The target was acylphosphatase from Lactobacillales: MKHLSINVDGLVQGVGFRYSTLQVAVELGVTGTVRNELDGSVSIEAEAPQKELYIFLNRVKSSPSPFGKVRKLDYTFSDDLQHYKKFTVIG

The starting antibody Fv, numbered sequentially along each chain, was: VH: QVQLQQSGAELMKPGASVKISCKATGYTAKNYSIEWVKQRPGHGLEWIGEIIPTVDLIHYNEKFKGKATFTADKSSNTAYMQLSSLTSEDSAVYYCARAIIGLGLYPLYWGQGTSVTVSS VL: DIKMTQSPSSMYASLGERVTITCKASQDISYLLNWFQQKPGKSPKTLIYRADRLMDGVPSRFSGSGSGQDYSLTISSLEYEDMGIYYCLQYEDLPNTFGSGTKLEIK

In silico complex, binder last:
Amino acid sequence: MKHLSINVDGLVQGVGFRYSTLQVAVELGVTGTVRNELDGSVSIEAEAPQKELYIFLNRVKSSPSPFGKVRKLDYTFSDDLQHYKKFTVIG
Amino acid sequence: QVQLQQSGAELMKPGASVKISCKATGYTAKNYSIEWVKQRPGHGLEWIGEIIPTVDLIHYNEKFKGKATFTADKSSNTAYMQLSSLTSEDSAVYYCARAIIGLGLYPLYWGQGTSVTVSS
Amino acid sequence: DIKMTQSPSSMYASLGERVTITCKASQDISYLLNWFQQKPGKSPKTLIYRADRLMDGVPSRFSGSGSGQDYSLTISSLEYEDMGIYYCLQYEDLPNTFGSGTKLEIK
């Protein structure tokens, strides 16, 4: 189990990005959160086995929404688990 | 069930390259990996690395970086491993295995193996 | 790299005996471990995935258990066809790593 933090910039708010991210998370069994940030970016916290997280990260990087476009993506893996029980849209 | 068919045995000279194929039939999944594994007598099983074709992702075991190169043809459901600059230490049986990825579940389905013999 | 310490390296057992093979990981692998059987001249066959999930078509006499760093494969009643080499694999962290194997022979 790993923790993955992601911040995405681009056309990522108001385009179904968070909902589409939730769908990918459910498909893979990823737990965590996704939120819109005030600066127009989207922040994601994700926990799953490492292979699921690599797939999840690449799906996010390519925009899970057909209406979104990712221009910049920053991410960090860690072993510090928050132990999320589900994947939640929180803002 | 997934069935994996690997290419046949190879007898190779030192310094050459060989390309092993691994064709999958009988199952489709959105999220899968092809794992490559080396087995030499007395050395057990060694993980060479993996390719995840649906997201164009490749991971090599550092020990095999520069030795092994992975590719895949999604249209034919075939993965390939090329081994370069062959030496006698590359003589082994090489396996591919296909894993379904999701929910922390990683069932592996193995190919029959490909024997590579490098003349000394 | 996560080291997988598998024991025993070899063993003899009688038909009908309960057999247990163990793998210990150098760190917590959170159930992300598979068990394989390899018969002479054959490719490996997956028996158990995610520590305790039985692959379809694998006899119910096989079971997996464990958590954290410590995992076991159990054969409840040994049959002649169970002879071979058993391996574990962790997939918690890259590179994925195998145990060194356990050769199981029938007395």

All structures and binding effects described here were predicted by computation, and none was measured.

## Variant 1: VH I101F and Y106L, VL L32V and D93R

Combining VH I101F and Y106L with VL L32V and D93R gave a variant far inferior to the starting sequence by the score. No reliable complex could be modelled. In the parent sequence, VH Ile101 lay against target Lys51, Glu52 and Ile55, VH Tyr106 hydrogen-bonded to Lys51, and VL Leu32 touched target Pro49. VL Asp93 formed a salt bridge with target Lys2, where arginine would bring two positive charges together. Any of these changes could have contributed, and none was kept.

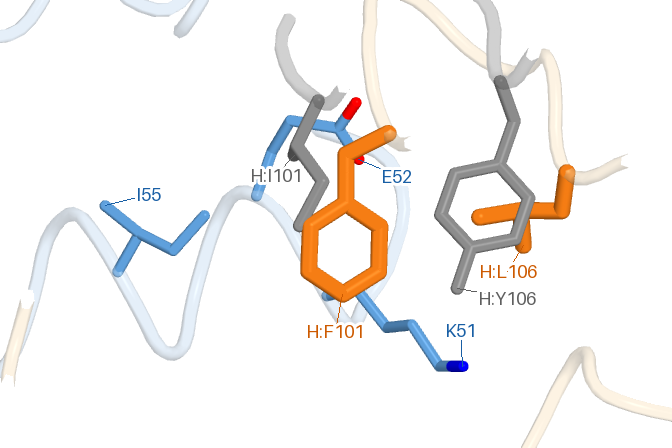
VH I101F and Y106L are shown near target Lys51, Glu52 and Ile55, with old side chains in gray, new ones in orange and target residues in blue. Only one of the repeated predictions is pictured each time, with dashes for its possible hydrogen bonds; the description keeps to bonds found in a majority of the models.

## Variant 2: VH L103Y

The single edit VH L103Y, in CDR-H3, was far superior by the score. Leucine had touched target Gly29 and shared a backbone hydrogen bond with target Leu28. Tyrosine preserved both contacts, packed against Leu28 and added a hydrogen bond to the backbone of target Val26, while its own backbone bonded to target Glu52. A broad ring tipped with a hydroxyl seemed to suit this site, covering surface while reaching a polar backbone group. This variant became the parent sequence.

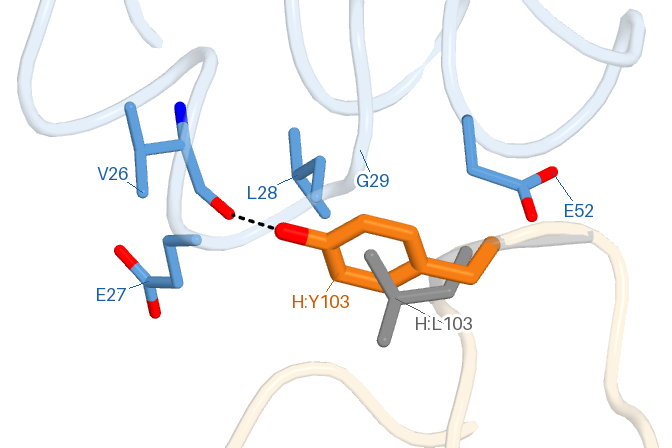
VH L103Y is shown with target Val26 through Gly29 and Glu52.

## Variant 3: VH Y103N

With VH Y103N, the design was inferior to the new parent sequence by the score. Asparagine retained the main-chain hydrogen bonds to target Leu28 and Glu52, but lost the bond to Val26 and the packing against Leu28 and Gly29. Although it can form hydrogen bonds, it was probably too short to do the work of tyrosine, which stayed.

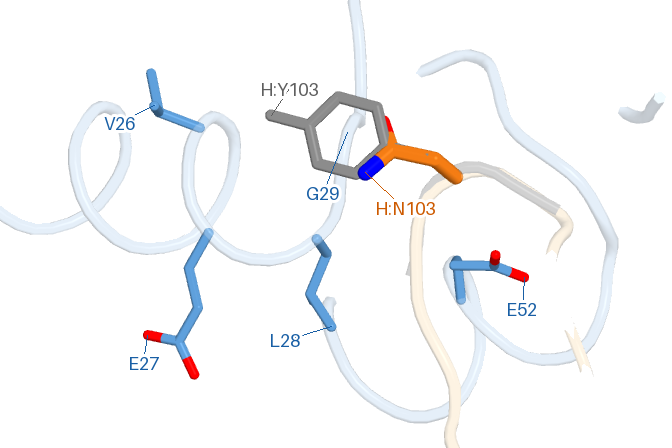
VH Y103N is shown beside target Val26, Leu28, Gly29 and Glu52.

## Variant 4: VH Y103F

VH Y103F removed only the hydroxyl, and the score placed it below the parent sequence. Phenylalanine kept the ring packing and both main-chain bonds, but the hydrogen bond to target Val26 disappeared. Farther away, VL Asp93 lost its bond to target Gln50. The comparison suggested that the hydroxyl added to predicted binding beyond what the ring supplied, and tyrosine was retained.

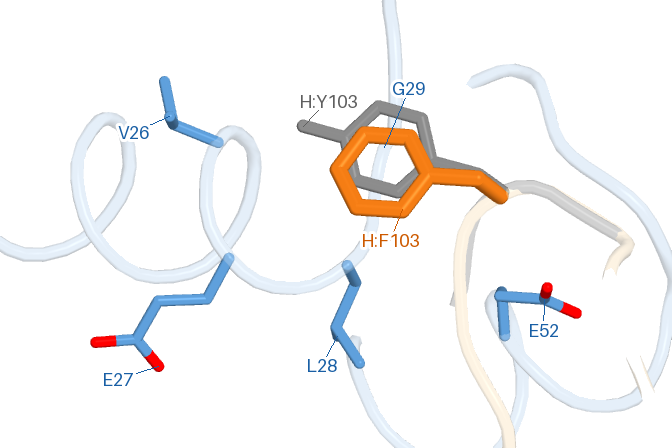
VH Y103F is shown with target Val26, Leu28, Gly29 and Glu52.

## Variant 5: VH I52V, Y103W and Y106D, VL D93E

VH I52V, Y103W and Y106D, together with VL D93E, proved far inferior by the score and were discarded. The binding arrangement was too uncertain to read new contacts from. VH Ile52 had rested on target Ile55, and VL Asp93 had bonded to target Gln50. Tryptophan at VH 103 meant a larger ring without the hydroxyl. VH Tyr106 by now packed against target Lys51 and Glu52 and hydrogen-bonded to the latter, so aspartate there risked repulsion from the glutamate.

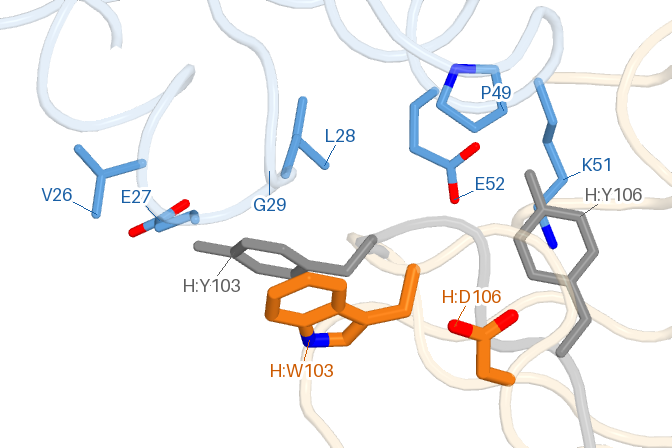
VH Y103W and Y106D are shown near target Val26 through Gly29, Pro49, Lys51 and Glu52.

## Variant 6: VH E50R, V55A and Y103V, VL S30A

The next variant carried VH E50R, V55A and Y103V with VL S30A. By the score it was greatly inferior, and it yielded no dependable complex. Arginine replaced the VH glutamate that had paired with target Lys51, inviting repulsion. Alanine shortened a VH side chain that had touched target Ile55 and Arg59, and valine removed the ring at VH 103. VL Ser30 had only grazed target Met1. The parent sequence was unchanged.

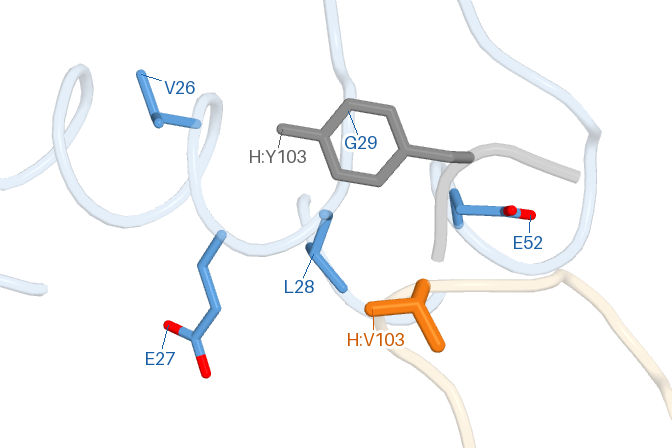
VH Y103V, with the variant superimposed on the earlier design's pose, is shown near target Val26 through Gly29 and Glu52.

## Variant 7: VH Y103V

Tested alone, VH Y103V was also far inferior by the score and was dropped. Again no placement could be trusted, so this edit was enough to unsettle the modelled complex. Valine cannot reproduce tyrosine's reach toward target Val26, but neither could leucine or asparagine, which still gave interpretable complexes. Its branching next to the backbone may have disfavored the loop shape that bonded to target Leu28.

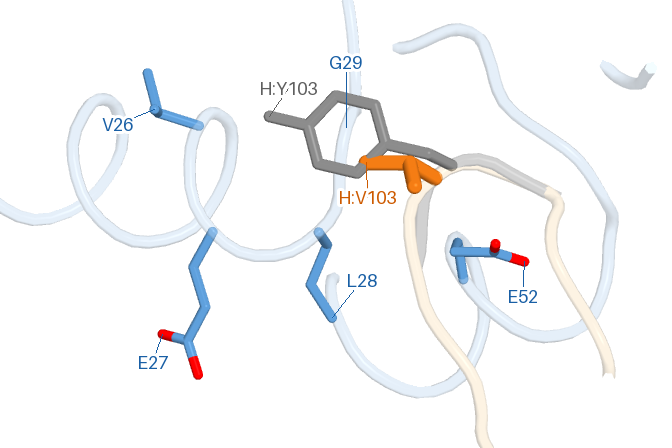
VH Y103V is shown beside target Val26, Leu28, Gly29 and Glu52.

## Variant 8: VL D93F

VL D93F, in CDR-L3, left the design inferior by the score. Aspartate had hydrogen-bonded to target Gln50, whereas phenylalanine made only faint contact with target Lys2. The neighboring VL Leu94 also lost its backbone bond and packing with Gln50. A nonpolar ring apparently gained little in these polar surroundings, and aspartate remained.

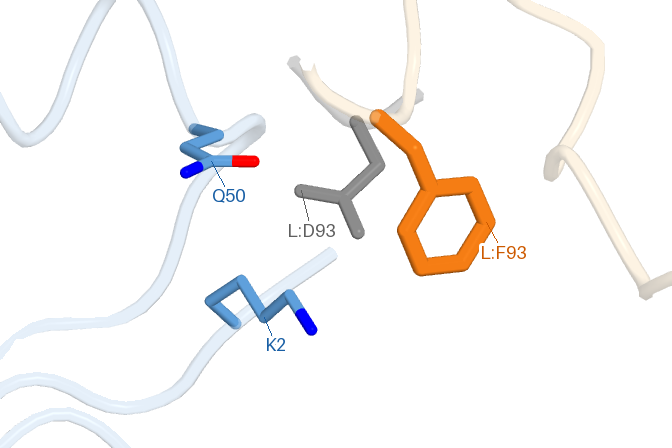
VL D93F is shown with target Lys2 and Gln50.

## Variant 9: VH N31E, Y103T and Y106E, VL E92Q

When VH N31E, Y103T and Y106E were joined with VL E92Q, the result was far inferior by the score. VH residue 31 exchanged its contacts with target Glu27 and Leu28 for packing on Ile55 and a salt bridge with Arg59. VH Thr103, branched like valine, lost all of tyrosine's contacts and merely brushed Glu27. VH Glu106 sat near the like charge of target Glu52. VL Gln92 kept the backbone bond to target Met1, but two VL hydrogen bonds to target Gln50 vanished. The losses in CDR-H3 plausibly outweighed the new salt bridge, and the set was rejected.

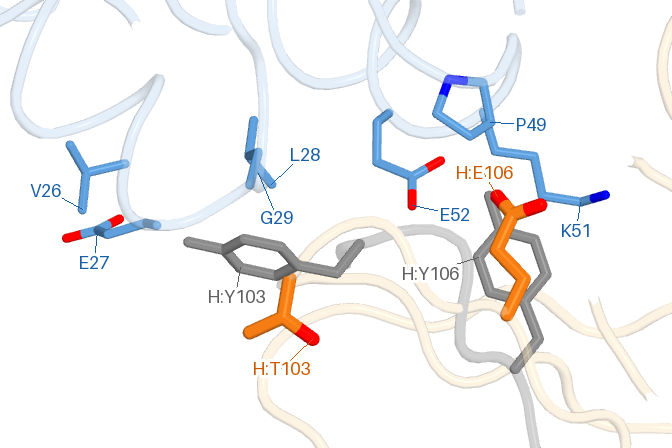
VH Y103T and Y106E are shown near target Val26 through Gly29, Pro49, Lys51 and Glu52.

## Variant 10: VH E50W and I101W

The pair VH E50W and I101W was markedly inferior by the score, with no credible complex predicted. Both original residues had packed against target Lys51, and VH Glu50 had also balanced its charge. Two bulky indole rings may have crowded the lysine while depriving it of an acidic partner. Neither edit was carried forward.

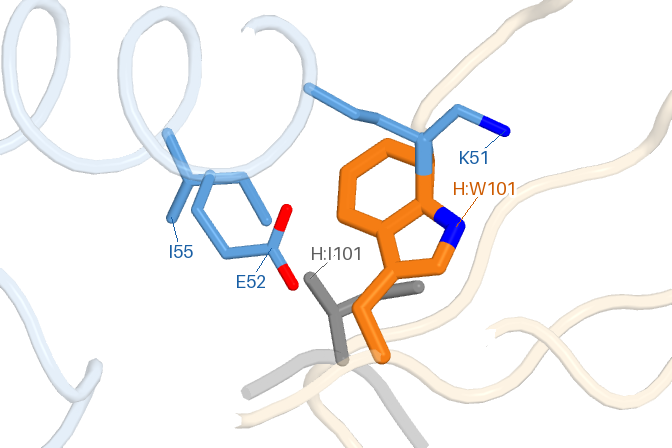
VH I101W is shown beside target Lys51, Glu52 and Ile55.

## Variant 11: VH I52F and Y103W, VL E92W and D93T

VH I52F and Y103W were combined with VL E92W and D93T, and the score again judged the variant far inferior. Its position on the target was unresolved. Three side chains grew, at sites that had contacted target Ile55, Leu28 and Met1, and CDR-L3 lost two acids near target Lys2. Crowding and poorer charge matching were both possible causes. The parent sequence stood.

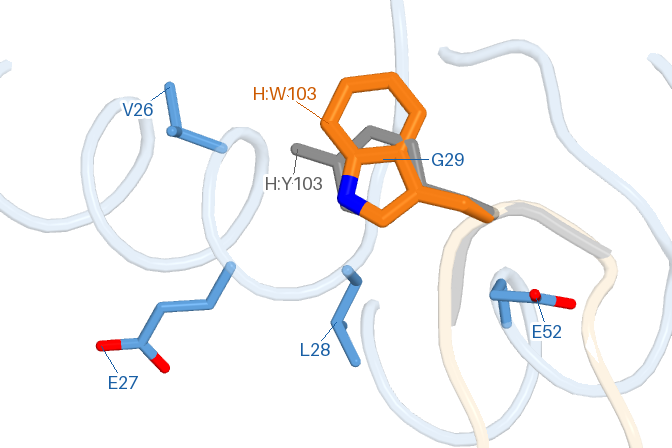
VH Y103W is shown with target Val26 through Gly29 and Glu52.

## Variant 12: VH E50D and V55I

Two conservative edits in CDR-H2, VH E50D and V55I, produced a design superior by the score. The shorter aspartate kept the salt bridge with target Lys51, and VH Ser33 and Ile52 now also packed against that lysine. The new VH isoleucine gave up valine's contact with target Arg59, held on to target Ile55 and gained Tyr54 and Asn58. A closer fit along this helix may have offset the loss of two VL hydrogen bonds to target Gln50. The edits were not tested separately, and both entered the parent sequence.

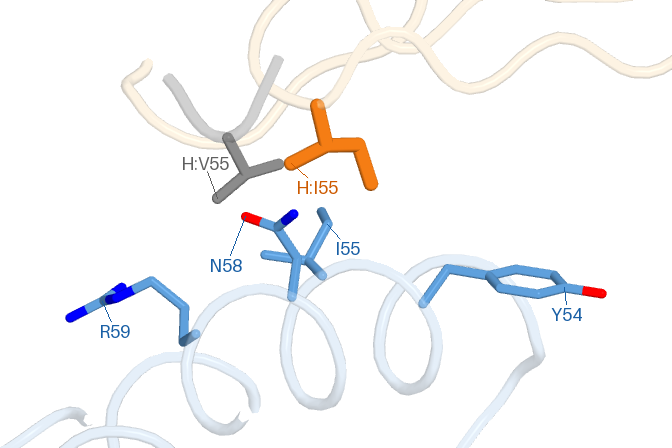
VH V55I is shown with target Tyr54, Ile55, Asn58 and Arg59.

## Variant 13: VL L94Y

By the score, VL L94Y was superior to that parent sequence. Tyrosine packed against target Gln50 as leucine had, so its own contacts did not explain the gain. Nearby, however, the VL Glu92 backbone and VL Asp93 acquired hydrogen bonds to Gln50, hinting that the ring helped seat CDR-L3. VH Lys30 also gained packing on target Glu27, while VH Asp50 lost its packing on target Lys51. The edit was adopted.

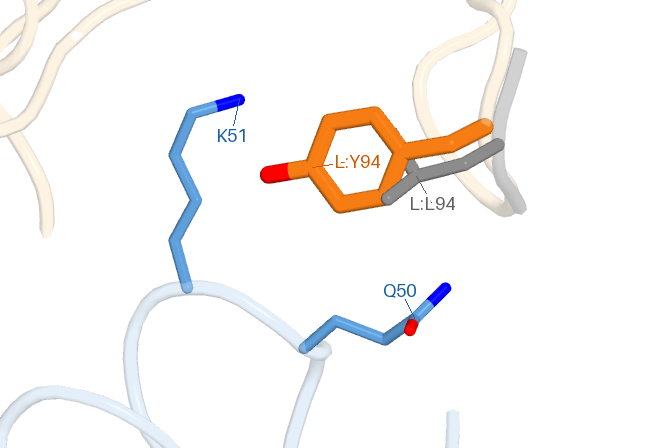
VL L94Y is shown beside target Gln50 and Lys51.

## Variant 14: VH I101M, VL E92K

Pairing VH I101M with VL E92K made the design far inferior by the score. Methionine still touched target Lys51 and Ile55 but no longer Glu52, which also lost its hydrogen bond from VH Tyr106. VL Lys92 gave up the bonds to target Met1 and Gln50 and brought a positive charge close to target Lys2. New contacts elsewhere, including a bond from VL Asn96 to Lys51, did not compensate. Repulsion was a plausible cause, though the VH edit may have shared in the loss, and both were abandoned.

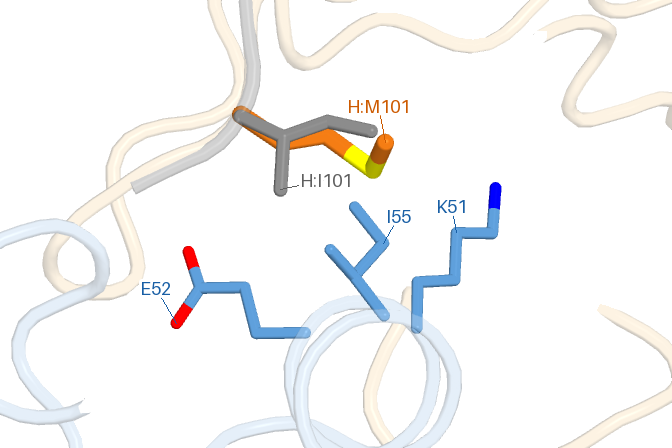
VH I101M is shown with target Lys51, Glu52 and Ile55.

## Variant 15: VH T54V and I100T, VL S30Y and N96E

VH T54V and I100T, with VL S30Y and N96E, gave a superior design by the score, and all four were kept. Neither VH position contacted the target consistently, before or after. VL Tyr30 packed against target Met1 and Leu81, where serine had hardly reached Met1. VL Glu96 turned a marginal contact with target Lys51 into a salt bridge. In addition, VL Glu92 paired with target Lys2 and VL Tyr94 bonded to Lys51, while VH Lys30 left target Glu27 and the like-charged Arg59. The added packing and charge pairing offered a likely explanation, though no edit could be credited alone.

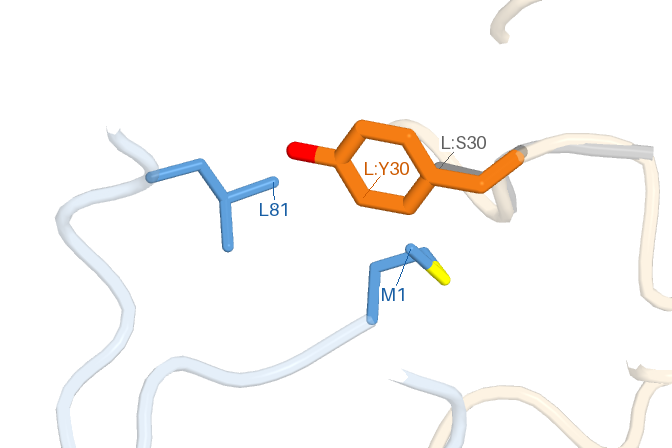
VL S30Y is shown with target Met1 and Leu81.

## The resulting design

Variant 15 was the best overall, far superior to the start by the score, with a confidently predicted interface. It carried VH E50D, T54V, V55I, I100T and L103Y, and VL S30Y, L94Y and N96E.

Its sequence was: VH: QVQLQQSGAELMKPGASVKISCKATGYTAKNYSIEWVKQRPGHGLEWIGDIIPVIDLIHYNEKFKGKATFTADKSSNTAYMQLSSLTSEDSAVYYCARATIGYGLYPLYWGQGTSVTVSS VL: DIKMTQSPSSMYASLGERVTITCKASQDIYYLLNWFQQKPGKSPKTLIYRADRLMDGVPSRFSGSGSGQDYSLTISSLEYEDMGIYYCLQYEDYPETFGSGTKLEIK

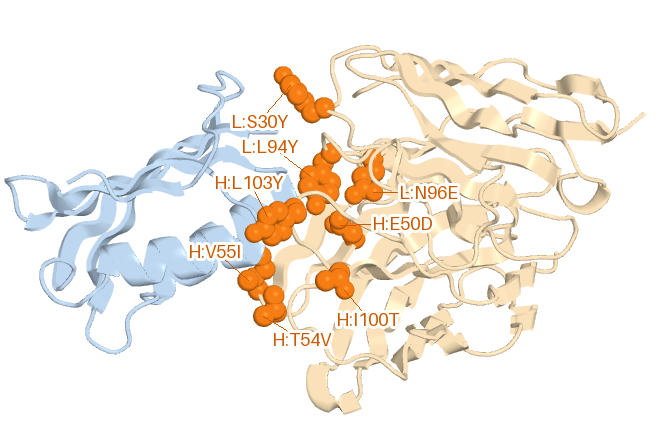
The whole final complex is shown with the target in pale blue, the binder in pale orange and side chains that differ from the start as orange spheres.

## What the predictions favored

The clearest preference was for tyrosine at VH 103, with its ring against target Leu28 and Gly29 and its hydroxyl reaching the Val26 backbone. Target Glu52 was held by the CDR-H3 backbone and VH Tyr106. Target Lys51 was surrounded by acids at VH 35, VH 50 and VL 96, while acids at VL 92 and 93 complemented target Lys2 and bonded to Gln50.

Around these polar contacts, the predictions favored isoleucines at VH 52, 55 and 101 against the helix bearing target Ile55. Tyrosine at VL 94 helped on its own, and tyrosine at VL 30 covered target Met1 and Leu81 in the best design.

The predictions disfavored short or hydroxyl-free replacements at VH 103 and phenylalanine at VL 93. On the weaker evidence of combined edits, they also argued against positive charges facing target Lys2 or Lys51, acids at VH 106 beside target Glu52, and bulky rings at VH 50, 52 or 101.